The target is the phosphocarrier protein HPr from Bacillota.

Target sequence (residues named without a prefix): MNNMNKMKIRLNATADVQEFVRAAEKCDFDIDIQYDSTIVDAKSILGIFSLGLAKIFTVNCHGENAEFVDAIQKFAVA

Starting antibody Fv (heavy chain H:, light chain L:, each numbered sequentially): VH: QVQLVQSGAEVKKPGASVKVSCKASGYTSDLDVIHWVRQAPGQGLEWMGYILMDIGYTKYNEKFKGKATMTSDTSASTAYMELSSLRSDDTAVYYCARQEISRRVFEYWGQGTTVTVSS VL: DIVMTQSPSTLSASVGDRVTITCKASQSIGNWLAWYQQKPGKAPKLLISDASSLESGVPSRFSGSGSGTEFTLTISSLQPDDFATYFCQQAGWDSPTFGQGTKLEIK

Structure prediction before any mutation:
Amino acid sequence: MNNMNKMKIRLNATADVQEFVRAAEKCDFDIDIQYDSTIVDAKSILGIFSLGLAKIFTVNCHGENAEFVDAIQKFAVA
Amino acid sequence: QVQLVQSGAEVKKPGASVKVSCKASGYTSDLDVIHWVRQAPGQGLEWMGYILMDIGYTKYNEKFKGKATMTSDTSASTAYMELSSLRSDDTAVYYCARQEISRRVFEYWGQGTTVTVSS
Amino acid sequence: DIVMTQSPSTLSASVGDRVTITCKASQSIGNWLAWYQQKPGKAPKLLISDASSLESGVPSRFSGSGSGTEFTLTISSLQPDDFATYFCQQAGWDSPTFGQGTKLEIK
């Protein structure tokens, strides 16, 4: 399907990052999270914190999981 | 000026448990990460896991799940690692190490805590 | 898990020698590689971050290079204080891992 299941999200608090990572960890495929030119593993809480809070990230899924999409919709920005 | 001071050496019998502490002082951030690293006598360094101090989030090396339990006391700036069901091959020096979240390297290390498991 | 393999395991050298230690990663880690020095009875000391960035207070005879899967630590002119064990560490993904170590001994 089209754009590799890209989503734009914002994680405003440390609890948001924890929730996002927990959801990503349940997926059996790779998920990338990107800010500017930097790409990190979306399953790495330390990687995401190194990008910073309250930024608009692009999430790239290398597979499909409807439960993951539903779980992170609360963080969607566009 | 950042210092990590670990609790003293421990001698334990097989089957017992031990809790090692790692107290941080100096400048620290709310997102400090404390890693635990094991070094058996004459051996290399083995990463055991980390705890994100402010929020208590933990990540373990699969090898040590069920063996190690990492906790923190943010008000005391102290991380803990408990080892359960000790065996003789748990004899090692256990280090804590601090990572600033943006750097991804272990810049500051505790002095190490020797745990000896013998009958 | 990313496996880090160091070579050689032991290196014998004399003061003044140029020495090179190699570290290989089982998959690409970009430049997210650190080098540590450890002396007996002491905690490891960070020497190099990001494959080639020398840490503050580390003598300029130490240098690091490489990217992707193959990395090198070089000591350009070995000094007595440099006899120690050296570890590489991948610092990239979720679970950092160390190489098995290289013991640098006096010849």

Every structure and outcome here is a computer prediction, with nothing measured in a laboratory.

Trial 1. What do H:Val33Ile and L:Asp94Pro do to the starting design?

Result: Predicted affinity decreases, so the starting design remains the current lead. H:Val33 originally rests against target Leu46, and L:Asp94 against Ser44. The variant cannot be placed reliably, leaving no new contacts to explain the loss.

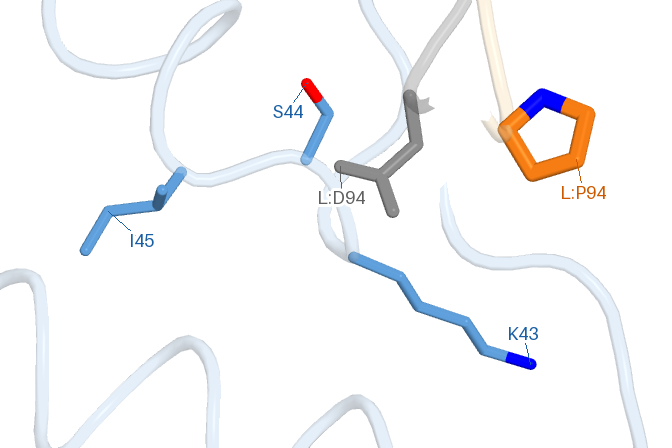
L:Asp94Pro is overlaid on the earlier pose, with the old side chain gray, the new one orange and target Lys43, Ser44 and Ile45 blue. In every panel, a dashed line is a polar contact in that particular model; the text goes by what most predictions agree on, which may be fewer bonds.

Trial 2. How do H:Met53Pro and H:Glu107Ala affect the design?

Result: Predicted binding is essentially unchanged, and neither mutation is kept. Neither position touches HPr consistently before or after, which may explain the tolerance, although H:Ile101 loses contact with Leu46.

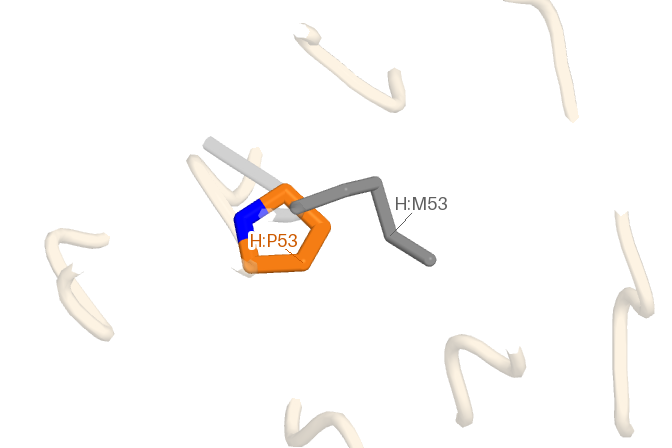
H:Met53Pro is shown, with no target residue near enough to draw.

Trial 3. What happens with L:Trp93His and L:Asp94Glu?

Result: Predicted affinity holds about level, and the current lead stays. Histidine gives up the tryptophan's faint contact with Asp41, while the longer glutamate adds a hydrogen bond to Ser44. The effects may be small or may cancel.

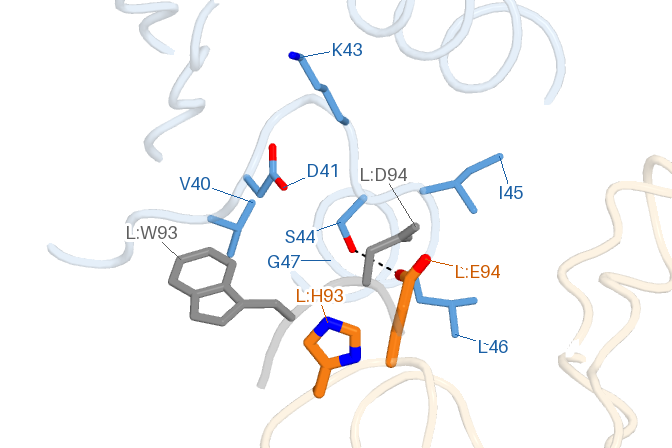
L:Trp93His and L:Asp94Glu appear with target Val40, Asp41, Ser44 and Leu46.

Trial 4. What follows from H:Leu52Ile and H:Ile101Arg?

Result: The variant roughly matches the current lead in silico and is set aside. H:Ile52 keeps Leu46 and Phe49 and adds Ile45. That gain may be offset, since H:Arg101 keeps Phe49 but loses Leu46, and H:Ile55 leaves Phe49.

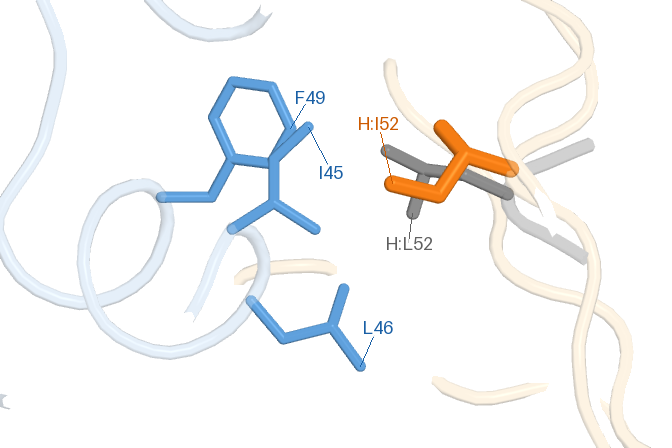
H:Leu52Ile is drawn with target Ile45, Leu46 and Phe49.

Trial 5. How does the design fare with H:Leu31Pro and H:Gln99Leu?

Result: Predicted binding is improved, and this becomes the current lead. Proline lies against Phe49 as leucine did, and position H:99 still only grazes Leu46. H:Ile55 trades Phe49 for Thr14, and H:Ile101 loses Leu46. These contacts do not explain the gain, though a stiffer loop or a less polar neighbour for Leu46 might contribute.

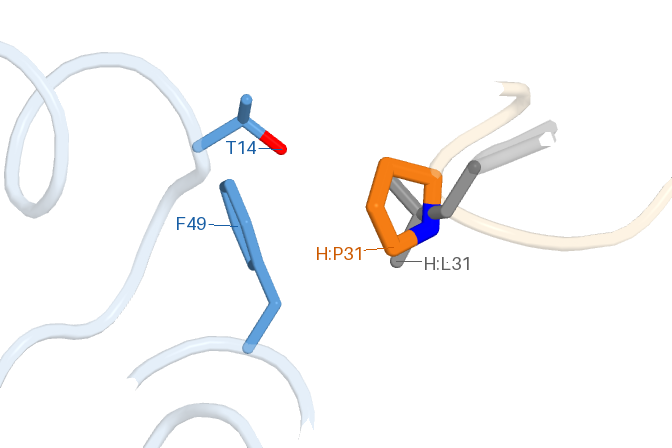
H:Leu31Pro appears beside target Thr14 and Phe49.

Trial 6. What is the effect of H:Ile55Leu and H:Tyr57Trp?

Result: Predicted affinity increases, and both mutations carry forward. Tryptophan keeps the tyrosine's contacts with Gln18, Arg22 and Ile45, adds Val21, and replaces the hydrogen bond to Glu25 with packing. Its broader ring may cover this helical surface better. H:Leu55 keeps Thr14 but loses Gln18, and H:Tyr50 loses Ile45. Neither mutation can be credited alone.

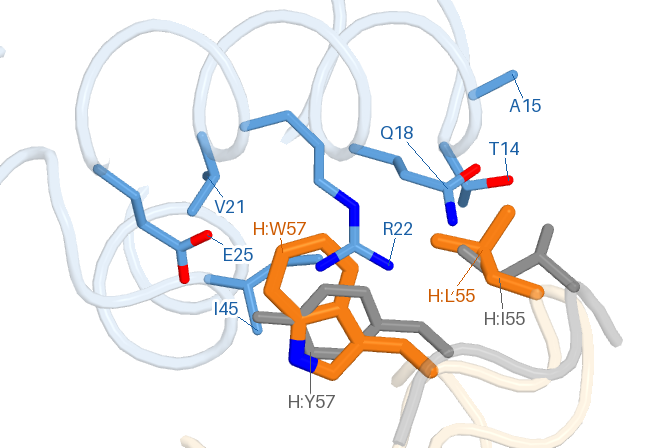
H:Ile55Leu and H:Tyr57Trp are shown with target Thr14, Gln18, Val21, Arg22, Glu25 and Ile45.

Trial 7. What comes of H:Ser102Lys with L:Asp94Glu?

Result: The pair is predicted to strengthen binding and joins the current lead. H:Lys102 hydrogen-bonds to the Ser50 backbone, where serine had no lasting contact. L:Glu94 preserves the aspartate's packing and hydrogen bond with Ser44 and also bonds to the backbone of Ile45 and Leu46. Its extra length plausibly brings the carboxylate to exposed amides at the start of that helix. Elsewhere, H:Leu55 gains Phe49. The same glutamate brings no net gain in trial 3, so its benefit may depend on the surrounding residues.

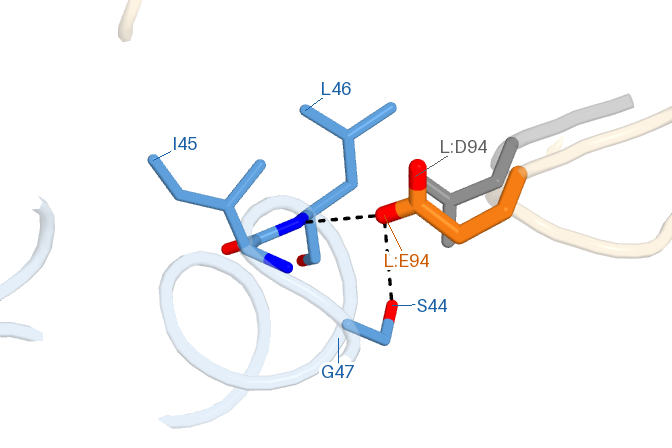
L:Asp94Glu is drawn with target Ser44, Ile45, Leu46 and Gly47.

Trial 8. How do H:Leu55Ile and H:Trp57Tyr behave in this background?

Result: Predicted binding is sharply reduced, and both reversions are dropped. Isoleucine holds Thr14 and Gln18, both touched by leucine in the current lead, but loses Phe49. Tyrosine regains the Glu25 hydrogen bond while giving up Val21 and Arg22, and H:Leu52 loses Ile45. Broad packing seems to be worth more than that bond.

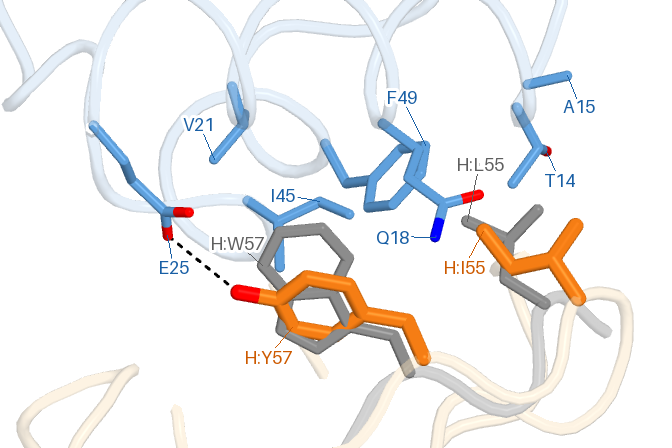
H:Leu55Ile and H:Trp57Tyr appear with target Thr14, Gln18, Val21, Glu25 and Phe49.

Trial 9. What do H:Trp57Tyr and H:Lys102Tyr do together?

Result: They are expected to hurt and are not kept. H:Tyr57 again bonds to Glu25 but misses Val21 and Arg22, and H:Leu52 leaves Ile45. H:Tyr102 leans on Ser50 without the lysine's backbone hydrogen bond. Either mutation could be responsible.

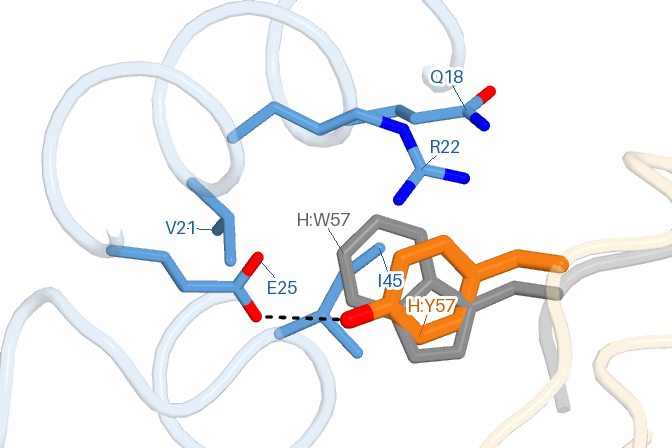
H:Trp57Tyr is shown with target Gln18, Val21, Arg22, Glu25 and Ile45.

Trial 10. What if H:His35Thr accompanies H:Trp57Tyr?

Result: This variant underperforms in silico, so the current lead stands. Threonine loses the histidine's glancing contact with Leu46, tyrosine makes the same trade as before, and H:Leu55 leaves Phe49. The repeated losses with H:Tyr57 suggest a preference for tryptophan, although that mutation is never tested alone.

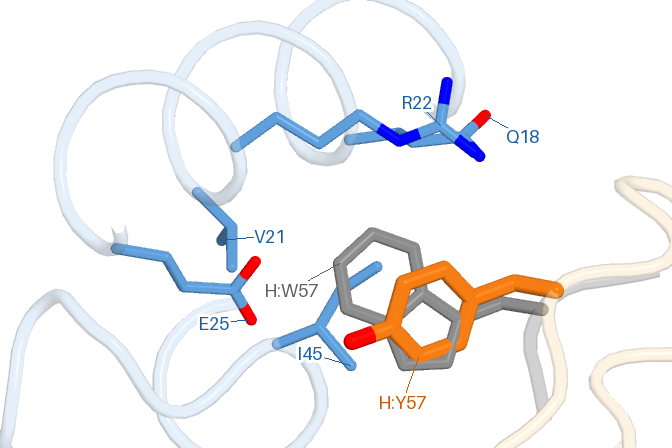
Target Gln18, Val21, Arg22, Glu25 and Ile45 are drawn around H:Trp57Tyr.

Trial 11. How does the design respond to H:Tyr50Asp and L:Glu94Arg?

Result: Predicted affinity decreases steeply, and the pair is discarded. No dependable pose emerges, so any explanation rests on the old contacts. Aspartate puts a charge where an aromatic ring met hydrophobic Leu46. Arginine probably cannot replace glutamate as a hydrogen-bond acceptor for the Ile45 and Leu46 backbone.

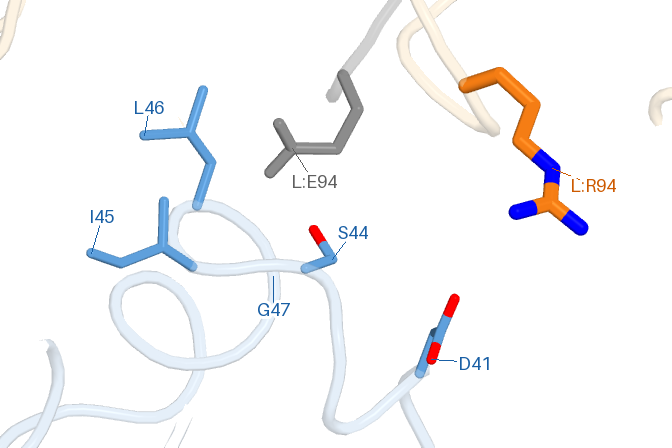
L:Glu94Arg is overlaid on the earlier pose near target Asp41, Ser44, Ile45 and Leu46.

Trial 12. What is the outcome of H:Leu55Ile and H:Leu99Val?

Result: The mutations are predicted to weaken binding, and both leucines stay. H:Ile55 again misses Phe49, the shorter H:Val99 no longer brushes Leu46, and H:Lys102 loses its bond to Ser50. Side chains that branch close to the backbone may fit these sites less well.

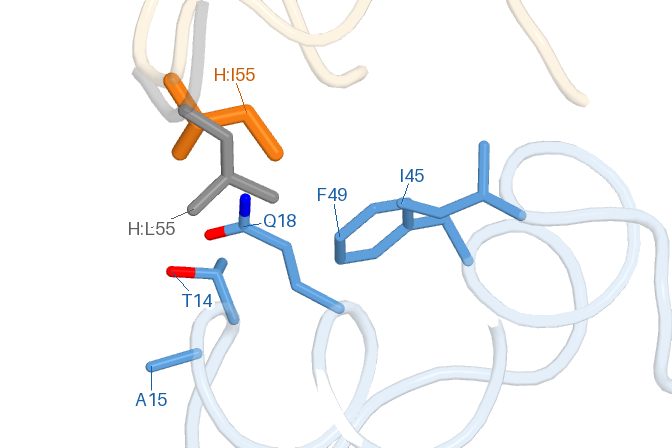
H:Leu55Ile appears with target Thr14, Gln18 and Phe49.

Trial 13. What happens with H:Leu55Phe and H:Ile101Tyr?

Result: Predicted binding is greatly reduced, leaving the current lead in place. Phenylalanine keeps the leucine's partners, Thr14, Gln18 and Phe49, while tyrosine holds Phe49 but loses Ser50. The bond from H:Lys102 to Ser50 also disappears, as does the contact of L:Trp93 with Val40. The bulkier rings may disturb the fit elsewhere.

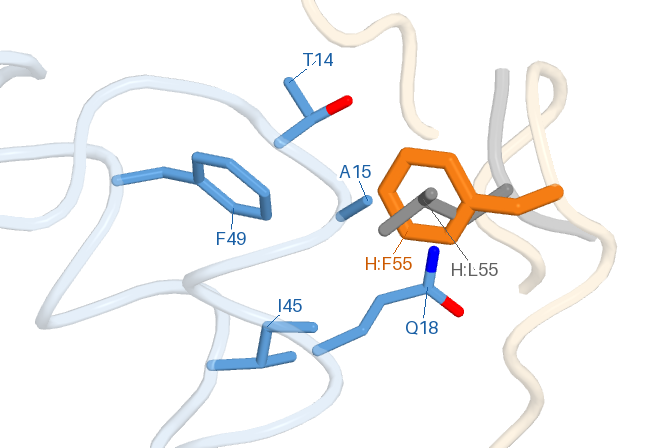
H:Leu55Phe is drawn with target Thr14, Gln18 and Phe49.

Trial 14. How do H:Tyr50Ile and L:Trp93Leu fare?

Result: They are expected to hurt considerably and are not adopted. H:Ile50 still meets Leu46. In the current lead, L:Trp93 spans Val40, Leu46, Gly47 and Ser50, whereas leucine reaches only Leu46. H:Leu52 also loses Ile45, H:Leu55 loses Phe49 and H:Trp57 loses Gln18, suggesting that one or both aromatic rings help seat the whole interface.

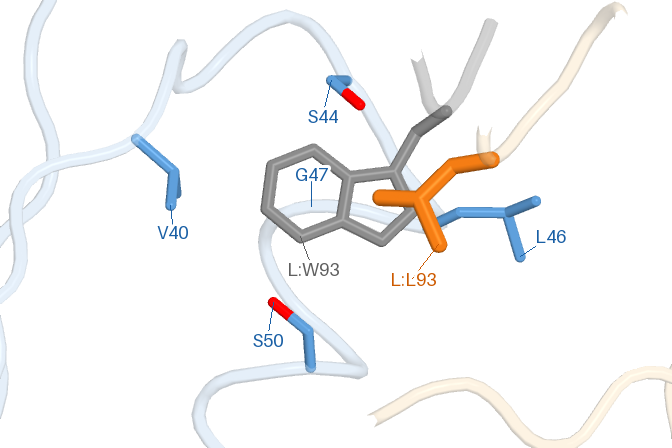
L:Trp93Leu is shown with target Val40, Leu46, Gly47 and Ser50.

Trial 15. What follows from H:Leu52Tyr and L:Trp93Pro?

Result: The variant underperforms in silico by a wide margin and is not kept. The binder shifts on HPr. H:Tyr52 retains Ile45 and Phe49 and adds packing and a hydrogen bond with Gln18, while L:Pro93 touches only Thr38 and Val40. H:Arg104 gains Ser50, but H:Val33 loses Leu46, and H:Leu55 loses Thr14 and Phe49. The new contacts apparently cannot make up for the lost packing.

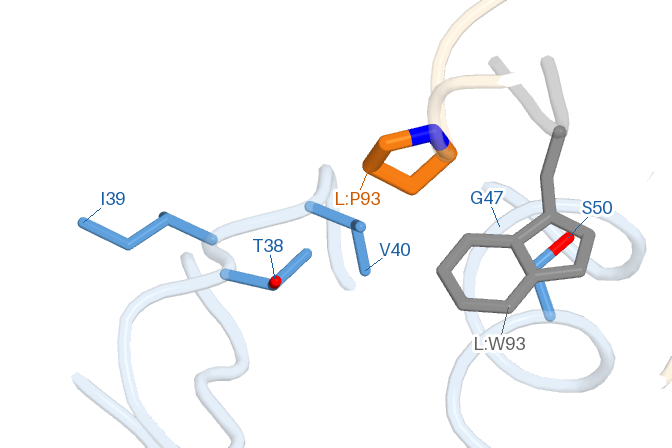
L:Trp93Pro appears with target Thr38, Val40, Gly47 and Ser50, with the old binder overlaid on the new pose.

The best design overall comes from trial 7 and carries H:Leu31Pro, H:Ile55Leu, H:Tyr57Trp, H:Gln99Leu, H:Ser102Lys and L:Asp94Glu. It far outperforms the starting design in silico, and its interface is modelled with confidence.

Final sequence: VH: QVQLVQSGAEVKKPGASVKVSCKASGYTSDPDVIHWVRQAPGQGLEWMGYILMDLGWTKYNEKFKGKATMTSDTSASTAYMELSSLRSDDTAVYYCARLEIKRRVFEYWGQGTTVTVSS VL: DIVMTQSPSTLSASVGDRVTITCKASQSIGNWLAWYQQKPGKAPKLLISDASSLESGVPSRFSGSGSGTEFTLTISSLQPDDFATYFCQQAGWESPTFGQGTKLEIK

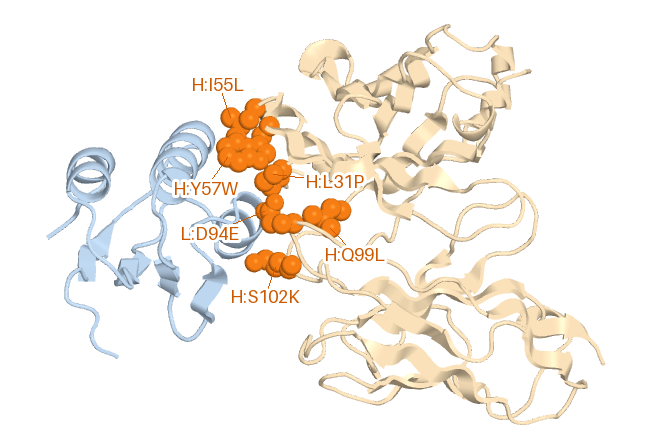
The final complex shows the target in pale blue and the binder in pale orange, with side chains that differ from the start as orange spheres.

The predictions favor a binder that covers HPr's hydrophobic Ile45, Leu46 and Phe49 with nonpolar side chains of modest size (H:Pro31, H:Val33, H:Leu52, H:Leu55 and H:Ile101), together with the ring of H:Tyr50. They also favor broad aromatic surfaces beside that patch: H:Trp57 along Gln18, Val21, Arg22 and Glu25, and L:Trp93 across Val40, Leu46, Gly47 and Ser50. The preferred polar residues are long enough to reach the target backbone, with L:Glu94 at Ile45 and Leu46 and H:Lys102 at Ser50.

Because the mutations come in pairs, each individual preference is an inference. Within that limit, the predictions argue against shrinking either tryptophan, placing isoleucine at H:55, adding bulky rings at H:52, H:55 or H:101, or combining an acid at H:50 with a positive charge at L:94.